The target is a type II toxin-antitoxin system RelE/ParE family toxin from Actinomycetes, possibly a single domain of it.

Target sequence: MSDQSYRIEVSGSAMRALSRLPEKMADAVLRFLDGPLTENPMRVTKPLGAELDSMRSGYVGIAYRVLVRIDEDKRVVQVMRIAHRADAYRPF

Starting nanobody, numbered sequentially along the chain: EVQLAESGGGLVEPGGSLRLSCAASGRNVSRYTLGWGRQAPGKQRELVATILKNGFEIYVDSVKGRFTISRDNAKNTVYLQMNSLKPEDTAVYYCNALNPSGRGLPGFSWGQGTQVTVSS

Here is the predicted structure of the unmutated complex.
């Protein structure tokens, strides 16, 4: 019966990326952030490795990725990057 | 489905302030991710500010620190407080609500828009 949701924080760079997306993609990203990601971020993201091993990736459609860092204790999801899959996994 | 009506636009000098209002009907705004977009002449509409269902506020860099989005559930209304206005803020401002998925609705419902003109 837990209805405890996560708080979503969005980095400045991720917000800039969001603001540049076509409306349809911005819609899809916001829908992901405000639904599945708040409700169960671990279920809807996949762990990353190497330089990104502190992060997880969520998929928005075929082409876009949302990179996050999850603090389970504070129940906060930090959205660090929103990018096309071709560029999403570059080092920070 | 939610219906949105903007008001509060107008002509203002640089450095001035305006408060836009967006009255919602048909649905309770507390159930929605809500926001404001704007469309300047010759440009595509861009998102400006968003307030998530959990209350987290998101702003584009160009307005961060100057604009504040807020929600008043009792009045079923969303606001955009715009301070330190610049000529670059001139646009038609539209309120939006992110519709629930799986209901056959478009992603966003948009209002009709309200004109904001910042000119000396």
């Amino acid at each position: 019966m837990s209805d405890q949701s996560y708080r979503i924080e969005v980095s400045g760079s991720a917000m800039r990326a969001l603001s540049r997306l076509p409306e349809k993609m911005a819609d899809a990203v916001l829908r992901f952030l405000d639904g599945p990601l708040t409700e169960n971020p671990m279920r809807v993201t996949k762990p990353l490795g190497a330089e990104l091993d502190s992060m997880r990736s969520g998929y928005v459609g075929i082409a876009y990725r949302v990179l996050v860092r999850i603090d389970e204790d504070k129940r906060v999801v930090q959205v660090m990057r929103i990018a096309h899959r071709a560029d999403a996994y570059r080092p920070f | 489905e939610v219906q949105l009506a903007e008001s509060g636009g107008g002509l203002v000098e640089p450095g001035g302030s305006l408060r836009l209002s967006c009255a919602a009907s048909g649905r309770n705004v507390s159930r929605y991710t809500l926001g404001w977009g704007r469309q300047a002449p010759g440009k595509q509409r861009e998102l400006v500010a968003t307030i998530l269902k959990n209350g987290f506020e998101i702003y584009v860099d160009s307005v961060k620190g100057r604009f504040t989005i807020s929600r008043d559930n009792a009045k079923n209304t969303v606001y955009l407080q715009m301070n330190s206005l610049k000529p670059e803020d001139t646009a038609v401002y539209y309120c939006n609500a992110l519709n629930p998925s799986g209901r056959g609705l478009p992603g966003f419902s948009w209002g009709q828009g309200t004109q904001v003109t910042v000119s000396s």

Every structure described here, and every gain, loss or lack of change in binding, is computed rather than measured.

What happens with L98->Y, in the binder's CDR3, where leucine rests against the target's D27, L30 and R31? The substitution is predicted to diminish binding. No reliable pose emerges, so the cause is uncertain, but a large aromatic ring may not fit against this stretch of helix.

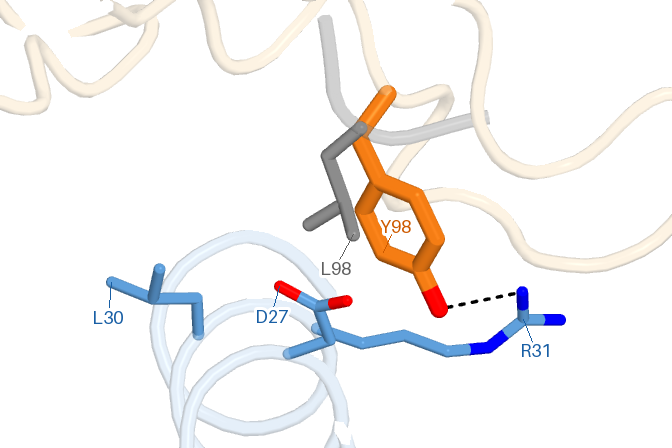
L98->Y beside target D27, L30 and R31, with the old side chain gray, the new one orange and target residues blue. Only one of the repeated predictions is pictured each time, with dashes for its possible hydrogen bonds; the text follows the consensus of the predictions, so the two can differ.

How does T50->R fare, at a CDR2 threonine that only grazes the target's L30? This candidate is predicted to bind worse. It cannot be placed on the target with confidence; a long, charged side chain is plausibly hard to accommodate beside a hydrophobic surface.

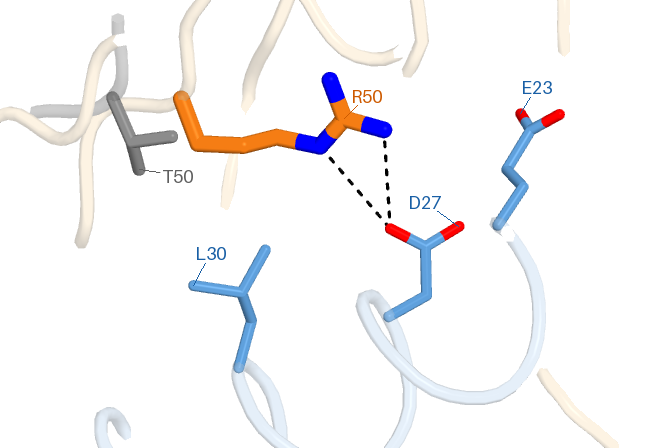
T50->R with target E23, D27 and L30.

Does S101->T matter, given that this CDR3 serine lies against the target's R31? It is predicted to be tolerated, without a gain. Threonine keeps that contact, and the binder's K53 forms a salt bridge with target D34. The extra methyl group seems to make little difference.

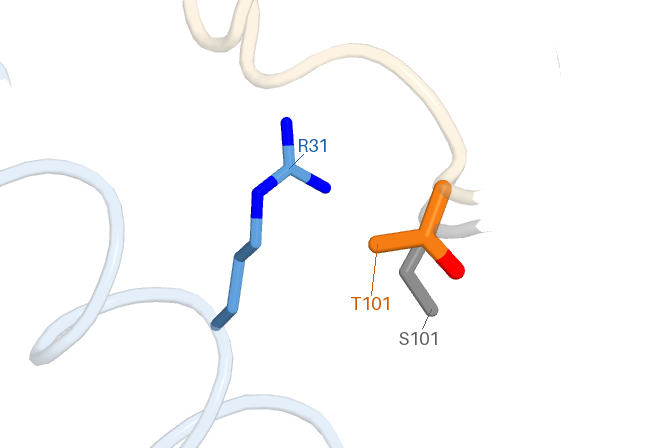
S101->T next to target R31.

What about L52->R/L98->S/P100->L? The binder's L52, in CDR2, contacts target I8 and D34; in CDR3, L98 covers target D27, L30 and R31, and P100 brushes R31. Predicted affinity stays about level, so the starting sequence remains the working design.

The pose shifts. R52 forms salt bridges with target D27 and D34, while S98 hydrogen-bonds to target E23 and L100 leans on it. The binder's T33 and K53 lose their hydrogen bonds to D34, so gains and losses may cancel.

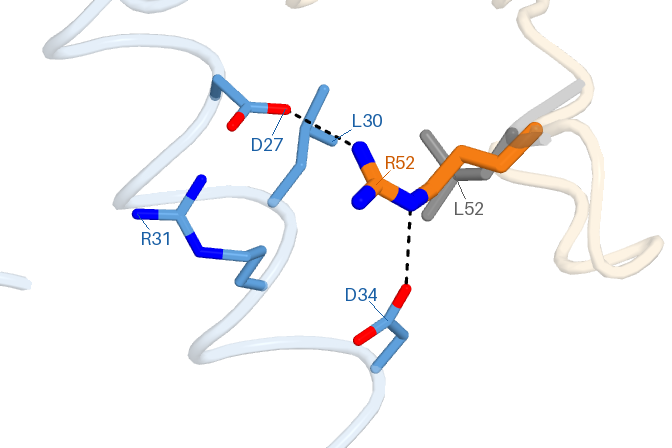
L52->R with target D27, L30, R31 and D34, the old binder overlaid on the new pose.

In CDR2, F56 lies on I8 and E9 of a target strand. What does F56->D do? It is expected to enhance affinity, and it enters the working design. Aspartate sits against target R7 and hydrogen-bonds to the backbone of I8. A short polar group probably suits this strand edge better than a ring does, and the positive charge of R7 may favor an acid.

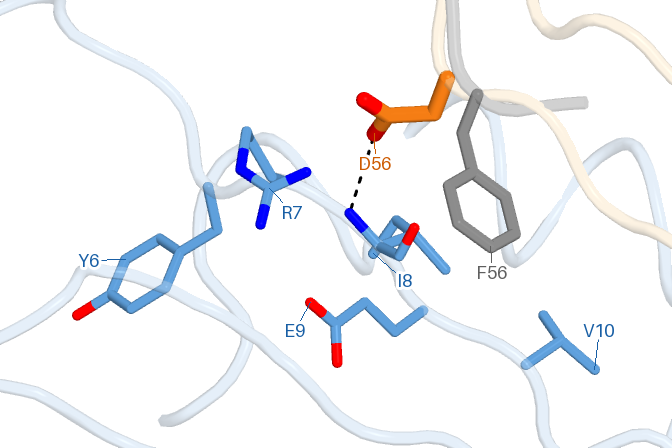
F56->D along target Y6, R7, I8, E9 and V10.

How does L98->I affect the binder's contact with target D27, L30 and R31? Binding is predicted to be essentially unchanged, and leucine stays. Isoleucine touches the same residues, which suggests that either aliphatic shape fits where tyrosine seemingly does not.

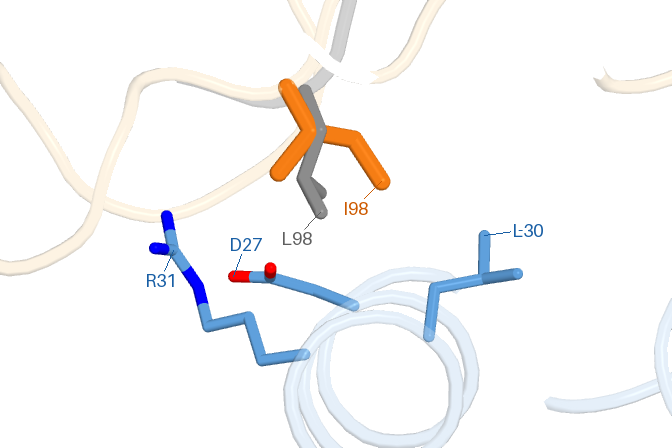
L98->I against target D27, L30 and R31.

The binder's T33, in CDR1, hydrogen-bonds to target D34. What follows from T33->I? The substitution is predicted to be advantageous and is carried forward. Isoleucine gives up the hydrogen bond but nestles against target L30 and D34, while the binder's K53 gains a salt bridge to D34 and D56 settles against target I8. Added hydrophobic contact, with the acid still paired, likely outweighs the lost bond.

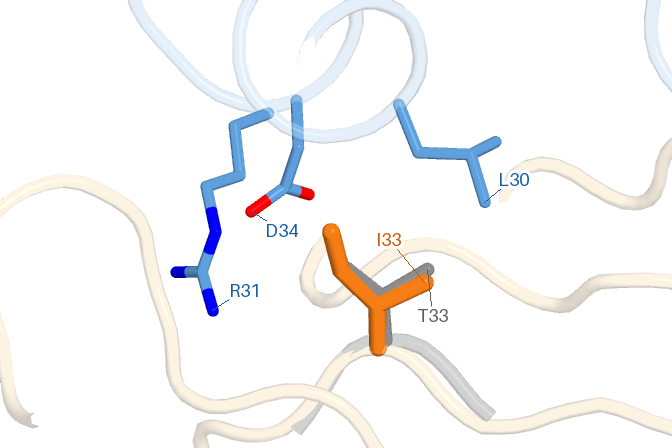
T33->I near target L30, R31 and D34.

What is the effect of G107->Y, where the CDR3 glycine's backbone hydrogen-bonds to target D27? It is predicted to be severely damaging. Tyrosine spreads over target E23, K24 and D27, but the backbone bond is gone, and the binder's D56 loses its packing against target I8. The loop may need glycine's small size or flexibility to approach the helix.

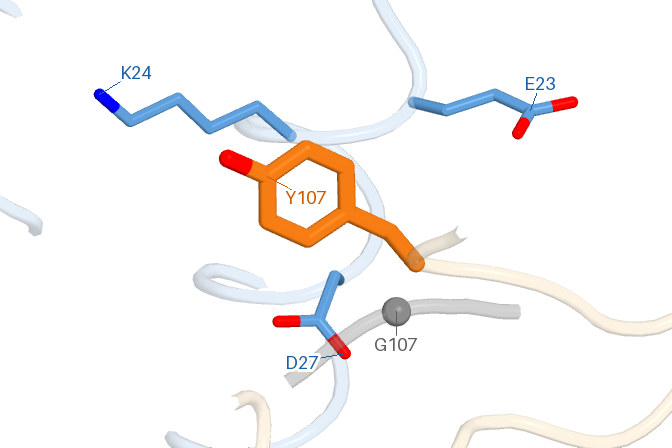
G107->Y with target E23, K24 and D27.

In CDR3, N99 makes a backbone hydrogen bond to target R31. Does N99->D change anything? The predicted effect is neutral, and asparagine is retained. The bond persists, as is reasonable for a main-chain contact, and the new negative charge forms no salt bridge with R31.

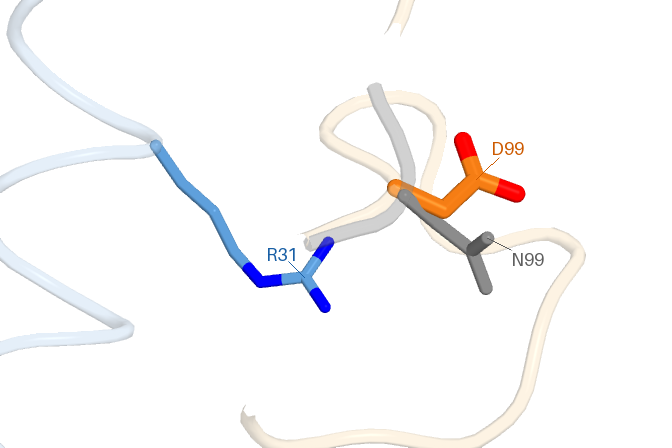
N99->D beside target R31.

How does T50->L turn out, with the binder's threonine now just brushing target M15 and L30? It is expected to reduce affinity sharply. Leucine reaches M15 and the binder's L47 meets target L18, but its F108 loses contact with target E23 and A26, and its D56 no longer packs against target I8. Together with the arginine result, this suggests that extra bulk here unsettles the interface, whether charged or hydrophobic.

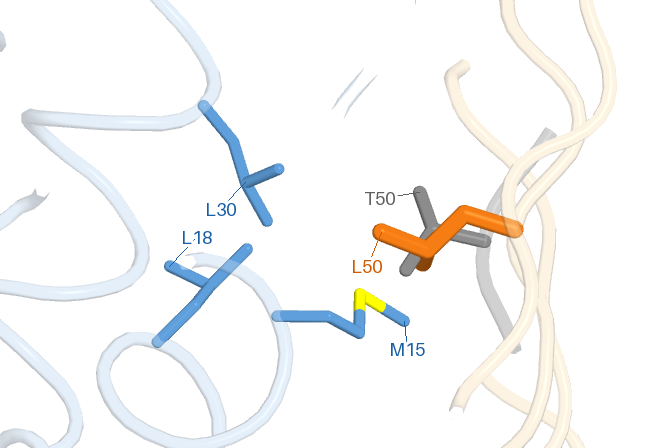
T50->L among target M15, L18 and L30.

What comes of R103->I, at a CDR3 position with no lasting target contact? The candidate is predicted to bind about as well as the working design and is not adopted. Isoleucine makes no stable contact either, which probably explains the indifference.

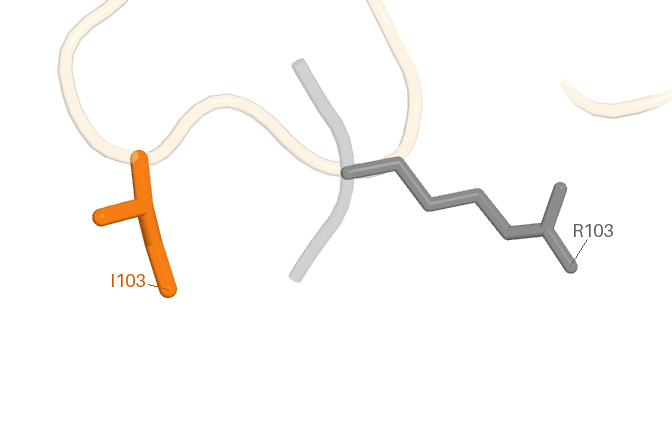
R103->I, with the old binder overlaid on the new pose and no target residue close enough to draw.

What does I33->G/L52->R/Y59->F do? The binder's I33 contacts target L30 and D34, its L52 contacts I8 and D34, and its Y59, in CDR2, skims G12 and M15. The combination is expected to hurt badly, and it yields no dependable pose. Removing two hydrophobic contacts at once is a plausible cause, though no single substitution can be blamed.

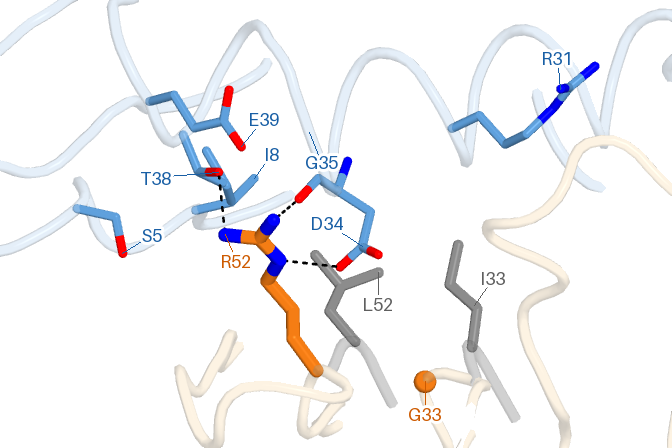
L52->R and I33->G with nearby target residues, including I8, R31 and D34.

Is I33->L a different matter, replacing the binder's isoleucine on target L30 and D34 with its isomer? It is predicted to diminish binding greatly. Leucine touches D34 but misses L30, and the binder's D56 loses its packing against target I8. Shape therefore seems to count as well as hydrophobicity: isoleucine branches closer to the backbone, which may be what lets it reach L30.

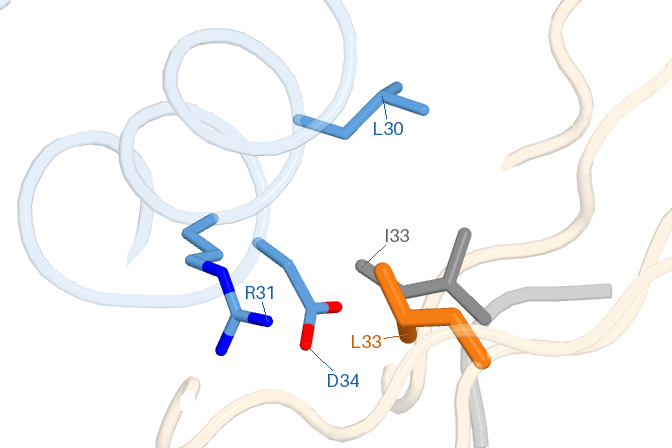
I33->L near target L30, R31 and D34.

By now the binder's S101 only grazes target R31. How does S101->P perform? It is predicted to boost binding and joins the working design. Proline touches R31 just as lightly, so the contacts do not explain the gain. It may stiffen CDR3 in a useful shape, which serine and threonine would not do.

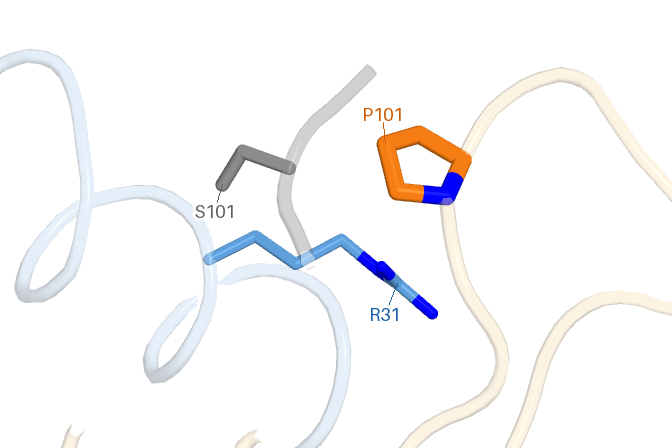
S101->P beside target R31, the old binder overlaid on the new pose.

What happens on reversing a charge with D56->K, where the binder's aspartate lies against target R7 and I8 and bonds to the I8 backbone? This candidate is predicted to bind far worse. Lysine keeps the backbone bond and gains a salt bridge with target E9, but it leaves R7, and the binder's L52 loses target I8. The new ion pair apparently cannot repay those losses, and a positive charge near R7 may be unwelcome.

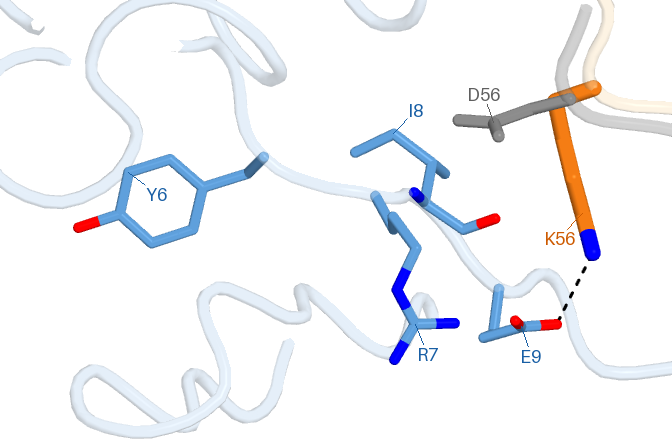
D56->K along target Y6, R7, I8 and E9.

How does K53->H/D56->W/P106->K compare? In CDR2, K53 holds target D34 through a salt bridge and a backbone hydrogen bond, and D56 engages target R7 and I8; in CDR3, P106 brushes target D27. A large drop in affinity is expected.

H53 hydrogen-bonds to D34 without the salt bridge, W56 bonds to the backbone of target Y6 instead of I8, and K106 remains peripheral. The binder's I33 also loses target L30. Weaker anchoring at D34 and I8 may be responsible, but the substitutions' effects cannot be separated.

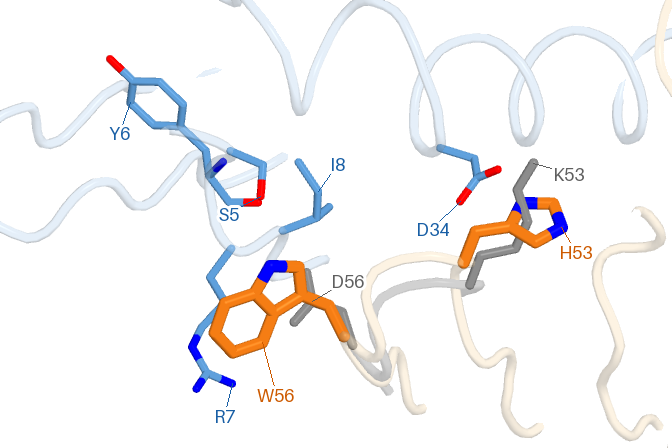
D56->W and K53->H with target S5, Y6, R7, I8 and D34.

What results from K53->R/I58->L/L98->I? The binder's K53 pairs with target D34, its I58 in CDR2 rests on V10 and M15, and its L98 covers D27, L30 and R31. The combination is expected to help and becomes the working design.

Each new residue keeps its predecessor's contacts. Elsewhere, the binder's T50 closes on target L30, N54 bonds to the target's Y6 backbone and P101 meets target G35, while I33 leaves L30 and N99 loses its bond to R31. A subtle reseating may explain the gain. L98->I alone was neutral in an earlier design, and none of these substitutions can take individual credit.

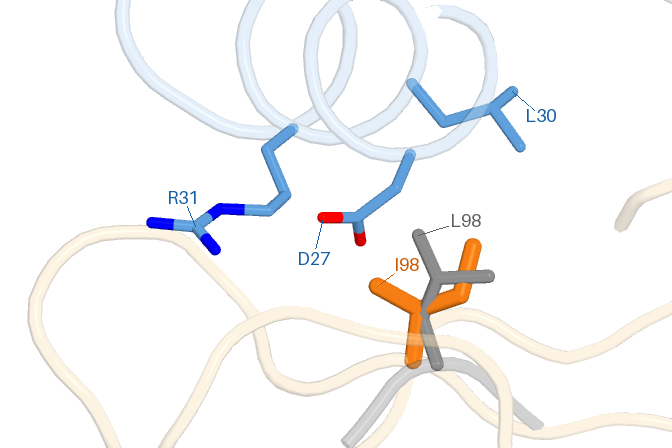
L98->I with target D27, L30 and R31.

The best design overall carries T33->I/K53->R/F56->D/I58->L/L98->I/S101->P. It has a confidently modelled interface and is predicted to bind far better than the starting nanobody.

Final sequence: EVQLAESGGGLVEPGGSLRLSCAASGRNVSRYILGWGRQAPGKQRELVATILRNGDELYVDSVKGRFTISRDNAKNTVYLQMNSLKPEDTAVYYCNAINPPGRGLPGFSWGQGTQVTVSS

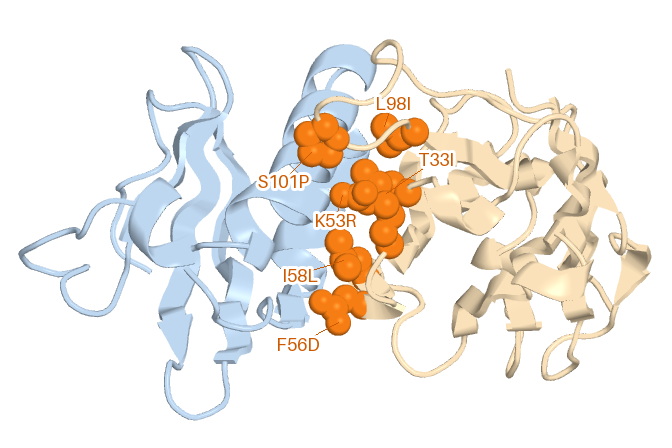
The whole final complex, with the target pale blue, the binder pale orange and side chains that differ from the start as orange spheres.

Against this target, the predictions favor a binder that spans the helical surface from E23 to D34 and the strand from R7 to V10. On the helical side, they favor isoleucine at binder position 33, leucine or isoleucine at 98, proline at 101 and a positive side chain at 53 to pair with target D34. On the strand, they favor aspartate at binder position 56, with aliphatic residues at 52 and 58 covering target I8, V10 and M15. The binder's R45, F108 and W110 surround target E23 in the final model, though none is tested by substitution.

The predictions also favor keeping the small threonine at binder position 50 and glycine at 107. They argue against bulk at those sites, tyrosine at 98, leucine at 33 and lysine at 56, and they show that a new contact can come with a predicted loss of affinity when existing ones are disturbed.